Our starting design is an antibody Fv modelled against YabP, a sporulation protein from Bacillota.

Here is the target: MNDDLANLGQNIILEDRSKLSISGVEQVDNFNENTISLGTVRGGITIKGEDLNISKLNLEDGNVIIDGTINSITYINKEATGGKGGGFLGKMFK

And here is the starting antibody: VH: EVQLVESGGGLVQPGGSLRLSCAASGYSISSYHMHWVRQAPGKGLEWIGGIRPSDGDTIFSPKFKGRFTISADTSKNTAYLQMNSLRAEDTAVYYCARGTPSSGLDYWGQGTLVTVSS VL: DIQMTQSPSSLSASVGDRVTITCRASSSVRFSVFHWYQQKPGKAPKLLIYSFDTLASGVPSRFSGSRSGTDFTLTISSLQPEDFATYYCQQLSLSTGIVTFGQGTKVEIK

Numbering runs sequentially along each chain, and antibody residues are marked heavy or light. Every structure and every effect on the interface comes from computational prediction, not measurement.

The light chain lies along the target's strands. Light Phe31 nestles among target Phe31, Asn32, Ile36, Asn53 and Ile54, light Val33 and Leu94 meet target Leu57, and light Asp53 forms a salt bridge with target Lys56. Heavy CDR-H3 reaches the target's Leu59 and Glu60, while CDR-H2 rests on its Phe88. Each step mutates the best design so far, which we call the template.

## Step 1: CDR-H3 and CDR-L3

We begin with heavy P101K, light L92Y and light I98L, and the modelled interaction gets weaker. Heavy Lys101 trades proline's contact with target Met92 for Leu59, Lys94 and a hydrogen bond to Glu60. Light Tyr92 finds target Phe93, while light Leu98 stays uninvolved. But heavy Ser102 loses its hydrogen bond to the target Leu59 backbone and its contact with Leu57, which may outweigh the gains.

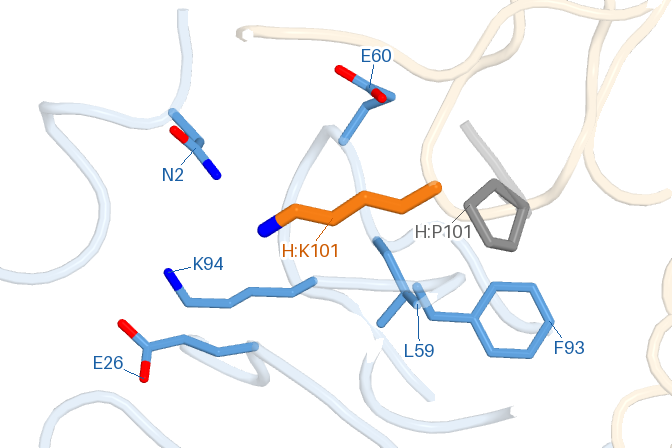
Heavy P101K near target Leu59, Glu60 and Lys94, with the old binder overlaid on the new pose, the old side chain gray, the new one orange and target residues blue. Dashes in these pictures mark polar contacts in a single prediction; the discussion ignores those that don't recur across predictions.

## Step 2: Proline and methionine

Heavy I59P with light L94M gives a better predicted binder, our new template. The proline gives up contact with target Phe88. The methionine keeps target Phe31 and Leu57 and exchanges Leu89 for Ile54 and Phe93. Its flexible chain plausibly fits this hydrophobic patch better than branched leucine, though we cannot separate the two mutations.

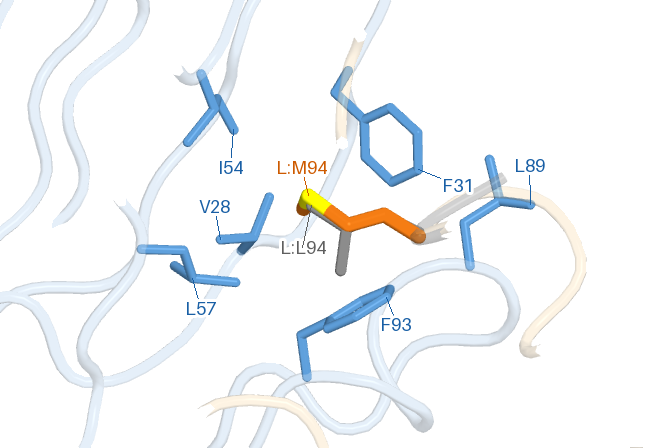
Light L94M among target Phe31, Ile54, Leu57, Leu89 and Phe93.

## Step 3: Larger side chains

Now take heavy S102T, light F31W and light V33M. The modelled interface deteriorates sharply, so we keep the template. All three original residues touch the target's stretch from Asn53 to Leu59, and the variant has no reliable pose. Crowding is possible, but we have no new contacts to confirm it.

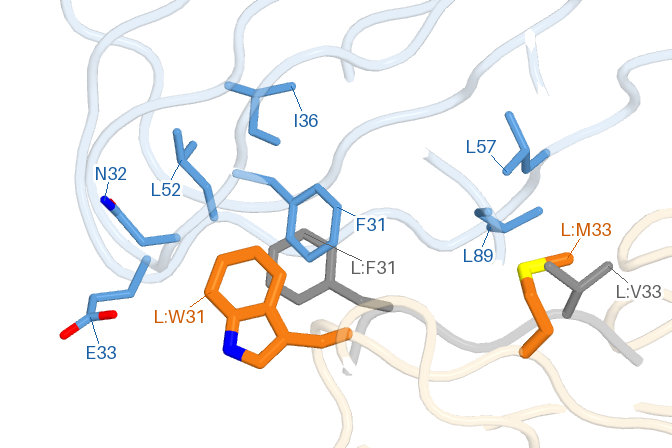
Light F31W and V33M with target Phe31, Asn32, Ile36 and Leu57.

## Step 4: Within CDR-L1

Light V29S and F31L make a far poorer predicted binder. Light Val29 only grazes target Asn53, whereas light Phe31 covers a broad patch that leucine may not fill. The variant cannot be placed with confidence, so that remains an inference.

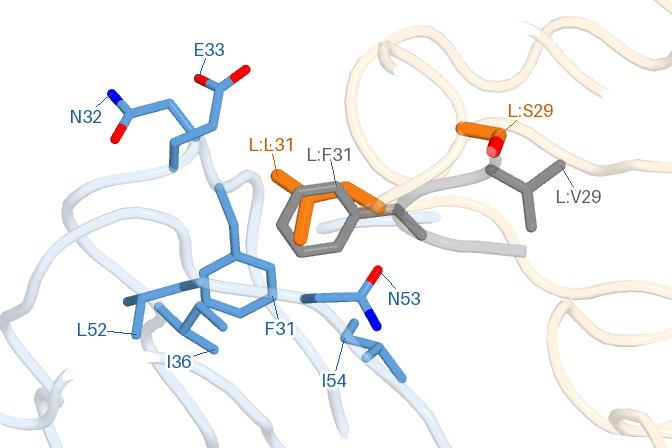
Light F31L and V29S near target Phe31, Asn53 and Ile54.

## Step 5: The two second loops

Heavy D55E together with light T54L is expected to hurt badly. The glutamate loses aspartate's contact with target Lys91. The leucine still touches target Asn58 but has no hydroxyl to hydrogen-bond with it. Heavy Thr100 and Ser102 also lose their bonds to target Glu60 and Leu59, suggesting that a whole polar network loosens.

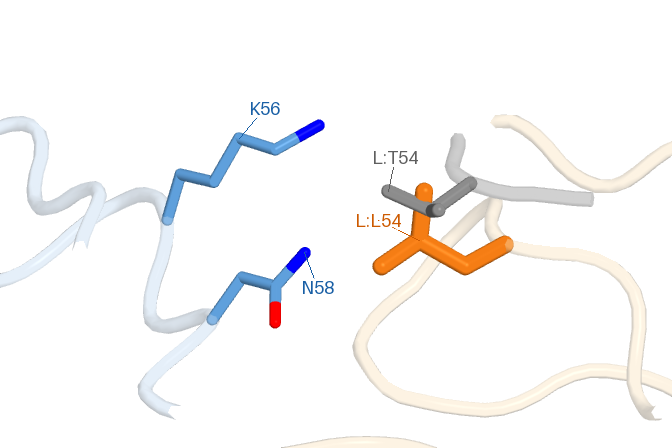
Light T54L beside target Lys56 and Asn58.

## Step 6: Three tyrosines

With light F31Y, M94Y and S95Y, the modelled interaction gets much weaker. In the template, all three positions converge on target Phe31. Perhaps there is no room for three tyrosines, but no trustworthy pose emerges to tell us.

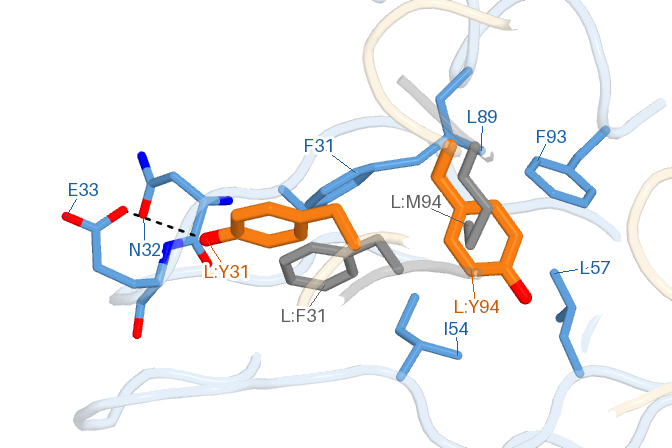
Light F31Y and M94Y around target Phe31, Ile54 and Leu57.

## Step 7: Two light-chain serines

Light S51T plus S95Q is expected to be a much weaker binder. Light Ser51 hydrogen-bonds to the target Leu57 backbone and sits against Asn58, while light Ser95 touches target Phe31. Threonine keeps the hydroxyl, yet its methyl could crowd that close approach. With the pose unresolved, either mutation could be responsible.

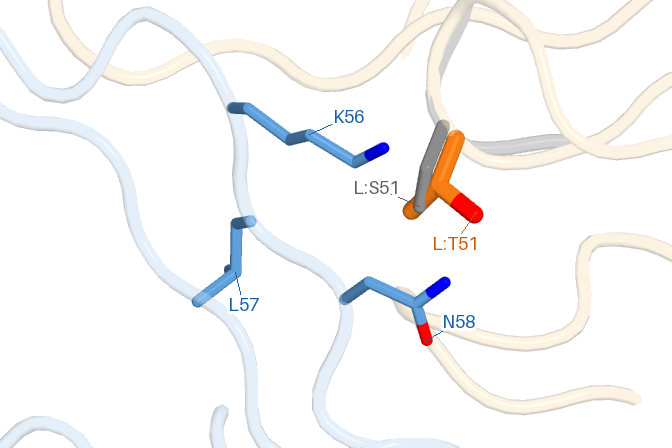
Light S51T near target Lys56, Leu57 and Asn58, with the variant overlaid on the earlier pose.

## Step 8: Two tyrosines and an arginine

Next come heavy H33Y, heavy S103R and light F52Y. The modelled interface improves, and this becomes the template. Heavy Tyr33 reaches target Met92, where histidine had no lasting contact. Heavy Arg103 adds a salt bridge to target Glu60, and light Tyr52 stays against target Lys56. Together, the additions seem to outweigh losing heavy Thr100's bond to target Glu60.

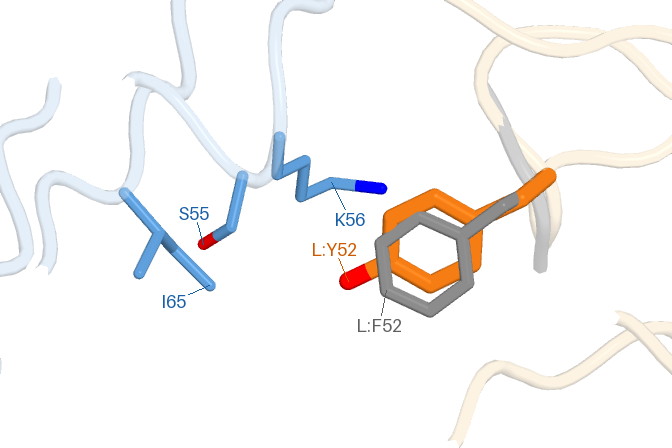
Light F52Y beside target Ser55, Lys56 and Ile65.

## Step 9: Heavy 103 and light 32

Heavy R103Y and light S32L leave the modelled interaction about the same, and the template stands. The tyrosine still lies against target Glu60 without the salt bridge, and the leucine, like the serine, only brushes target Ile54. So that charge pair appears dispensable.

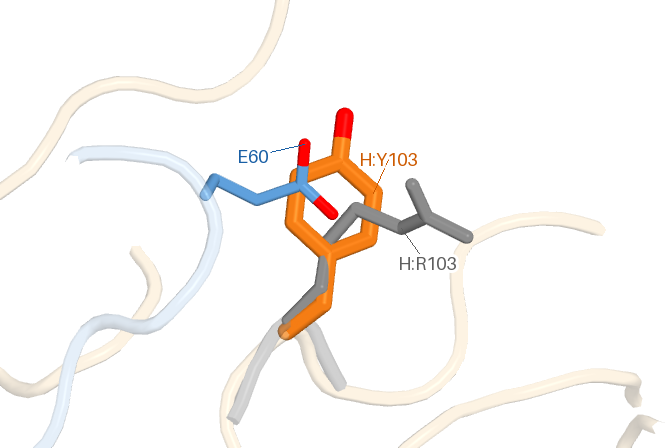
Heavy R103Y next to target Glu60.

## Step 10: Alanine and proline

What about heavy G99A with light S95P? Predicted binding is essentially unchanged, so we carry neither forward. The alanine, like the glycine, makes no regular contact, while the proline sits more fully against target Phe31. Elsewhere, target Lys91 gains a salt bridge with heavy Asp57 and loses a hydrogen bond with heavy Arg52, perhaps an even trade.

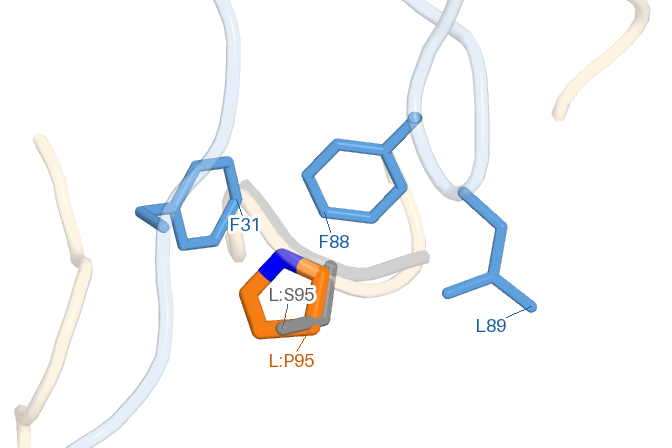
Light S95P with target Phe31, Phe88 and Leu89.

## Step 11: CDR-H2 and CDR-L3

Combining heavy P59I, light L92Y and light S93D yields a poorer predicted binder, which we set aside. Neither the isoleucine nor the tyrosine holds a contact, and the aspartate just skims target Met92. The pose shifts, and although light Arg30 gains contacts, heavy Ser102 and Arg52 lose their bonds to the target backbone. That rearrangement may be the cost.

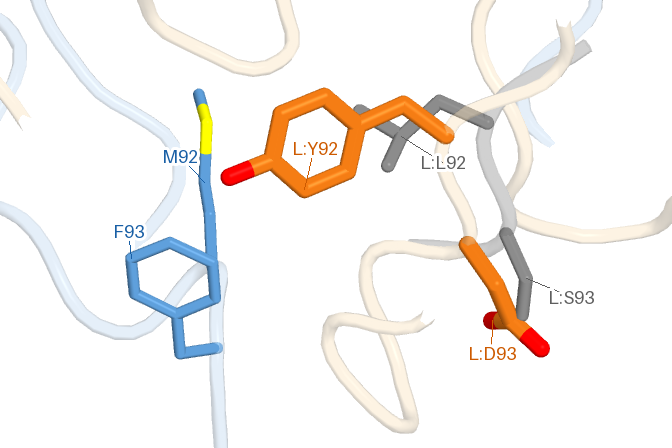
Light L92Y and S93D near target Met92 and Phe93.

## Step 12: Four positions together

Under heavy D55Q and light F31L, M94Y and S95M, the modelled interface deteriorates severely. No dependable pose remains. Heavy Asp55 and light Ser95 have only marginal contacts in the template, so suspicion falls on light Phe31 and Met94, which share target Phe31 and Ile54.

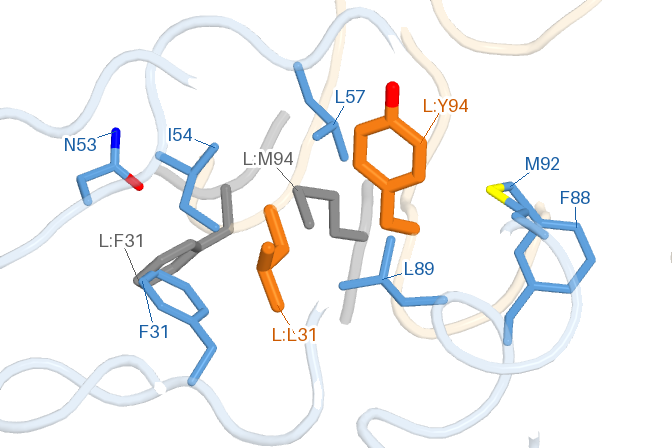
Light F31L and M94Y among target Phe31, Ile54 and Leu57.

## Step 13: Threonine, glutamate and phenylalanine

Heavy D55T, light F31E and light M94F are expected to hurt greatly, and the template stays. Glutamate replaces a ring on a largely hydrophobic patch, where a charge should be costly, and phenylalanine is stiffer than methionine. The model cannot settle on a pose, so these explanations are tentative.

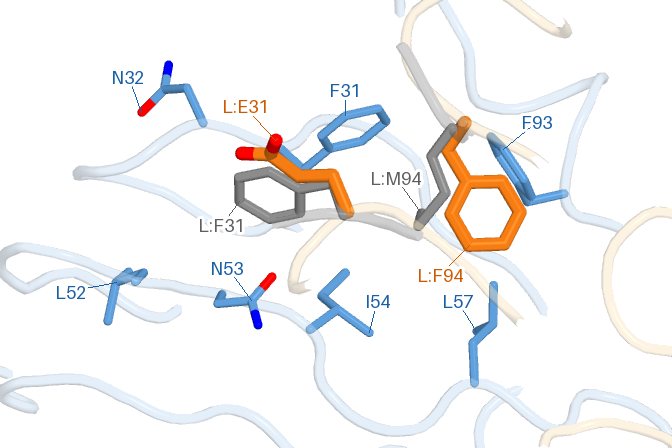
Light F31E and M94F near target Phe31, Ile54 and Leu57, with the variant overlaid on the earlier pose.

## Step 14: Heavy 59 and 99

Pairing heavy P59I with heavy G99A makes no real difference to predicted binding, and we retain the template. The isoleucine regains target Phe88, and heavy Tyr33 picks up target Phe88 and Leu89, while the alanine stays out of contact. Heavy Pro101 and light Met94 both lose target Phe93, apparently swapping one hydrophobic contact for another.

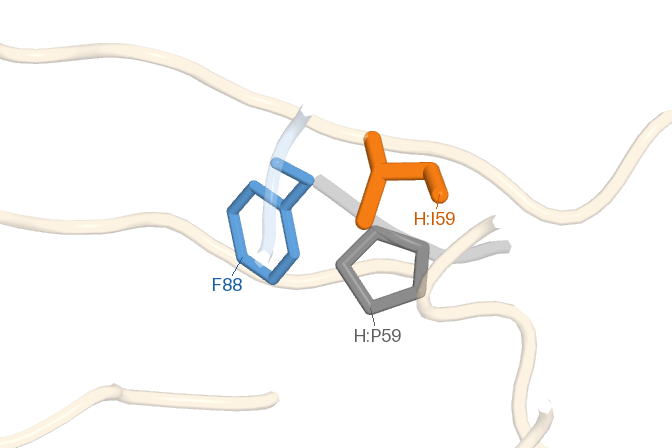
Heavy P59I beside target Phe88.

## Step 15: CDR-H3 and the light chain

Here we have heavy G99A and P101K with light Y50V and S95P. This is expected to be a stronger binder, and it becomes the template. Heavy Lys101 leaves proline's partners, target Met92 and Phe93, to lie along Leu59 and bond to Glu60 through its own backbone. Heavy Thr100 regains target Glu60, and heavy Ala99 still has no steady partner. Light Pro95 meets target Phe31 and Lys91, while the framework residue light Val50 largely withdraws from target Asn58 and Glu60.

Remember that the alanine and proline were neutral together, and the lysine belonged to a weaker combination. Perhaps the smaller valine lets CDR-H3 settle around target Glu60, but no variant isolates it.

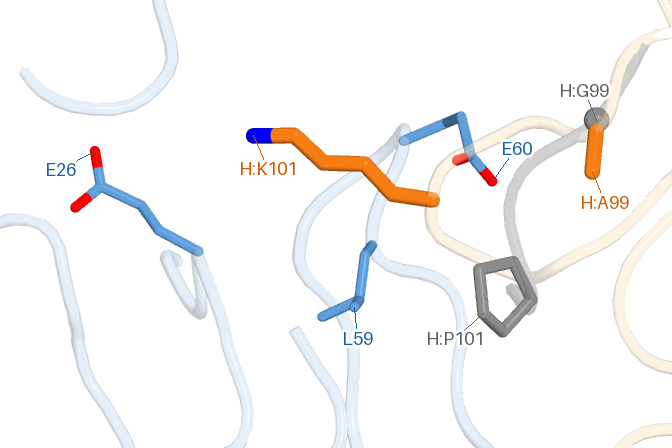
Heavy P101K and G99A near target Glu26, Leu59 and Glu60, with the old binder overlaid on the new pose.

## Step 16: Leucine and proline

On introducing heavy R103L and light V33P, the modelled interaction gets far weaker, and we keep the template. There, heavy Arg103 now touches target Phe93 and bonds to the Lys94 backbone, while light Val33 meets target Leu57. Leucine cannot make that bond, and proline may distort CDR-L1. Since tyrosine was tolerated earlier at heavy 103, I suspect the proline, although no credible pose confirms this.

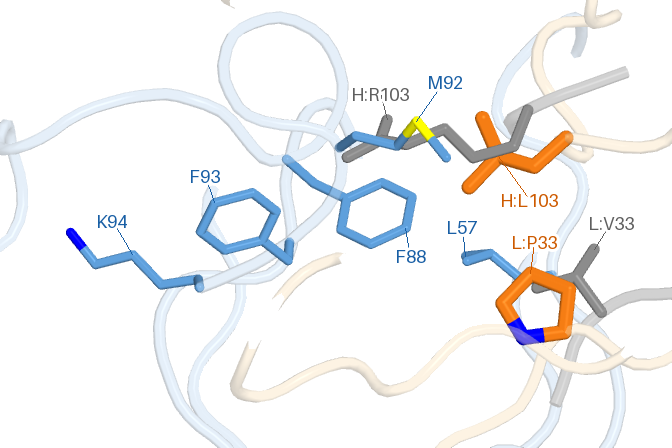
Heavy R103L and light V33P with target Leu57, Phe93 and Lys94.

## What the predictions favor

The best design comes from step 15: VH: EVQLVESGGGLVQPGGSLRLSCAASGYSISSYYMHWVRQAPGKGLEWIGGIRPSDGDTPFSPKFKGRFTISADTSKNTAYLQMNSLRAEDTAVYYCARATKSRGLDYWGQGTLVTVSS VL: DIQMTQSPSSLSASVGDRVTITCRASSSVRFSVFHWYQQKPGKAPKLLIVSYDTLASGVPSRFSGSRSGTDFTLTISSLQPEDFATYYCQQLSMPTGIVTFGQGTKVEIK

It carries heavy H33Y, I59P, G99A, P101K and S103R, and light Y50V, F52Y, L94M and S95P. It is a far better predicted binder than the start, with a confidently modelled interface.

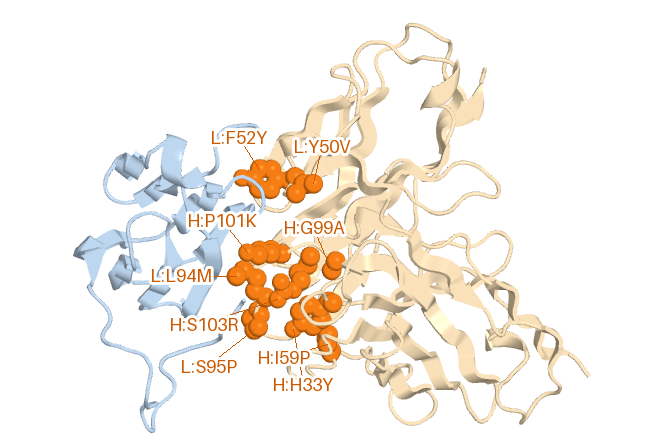
The whole final complex, with the target pale blue, the binder pale orange and side chains that differ from the start as orange spheres.

So what does YabP want? The predictions favor hydrophobic cover for its Phe31, Ile54 and Leu57, from phenylalanine at light 31, valine at light 33 and flexible methionine at light 94. They favor small hydroxyl residues at light 51 and heavy 102 for the target backbone at Leu57 and Leu59, and CDR-H3 hydrogen bonds to target Glu60. Complementary charges complete the picture, with light Arg30 facing target Asp51 and light Asp53 facing target Lys56.

Above all, they argue against replacing light Phe31, since every variant that does so fares far worse, although each carries other mutations too. With the same caveat, avoid aromatic rings at light 92 and 94, added bulk at light 51, proline at light 33, and losing the hydroxyl at light 54.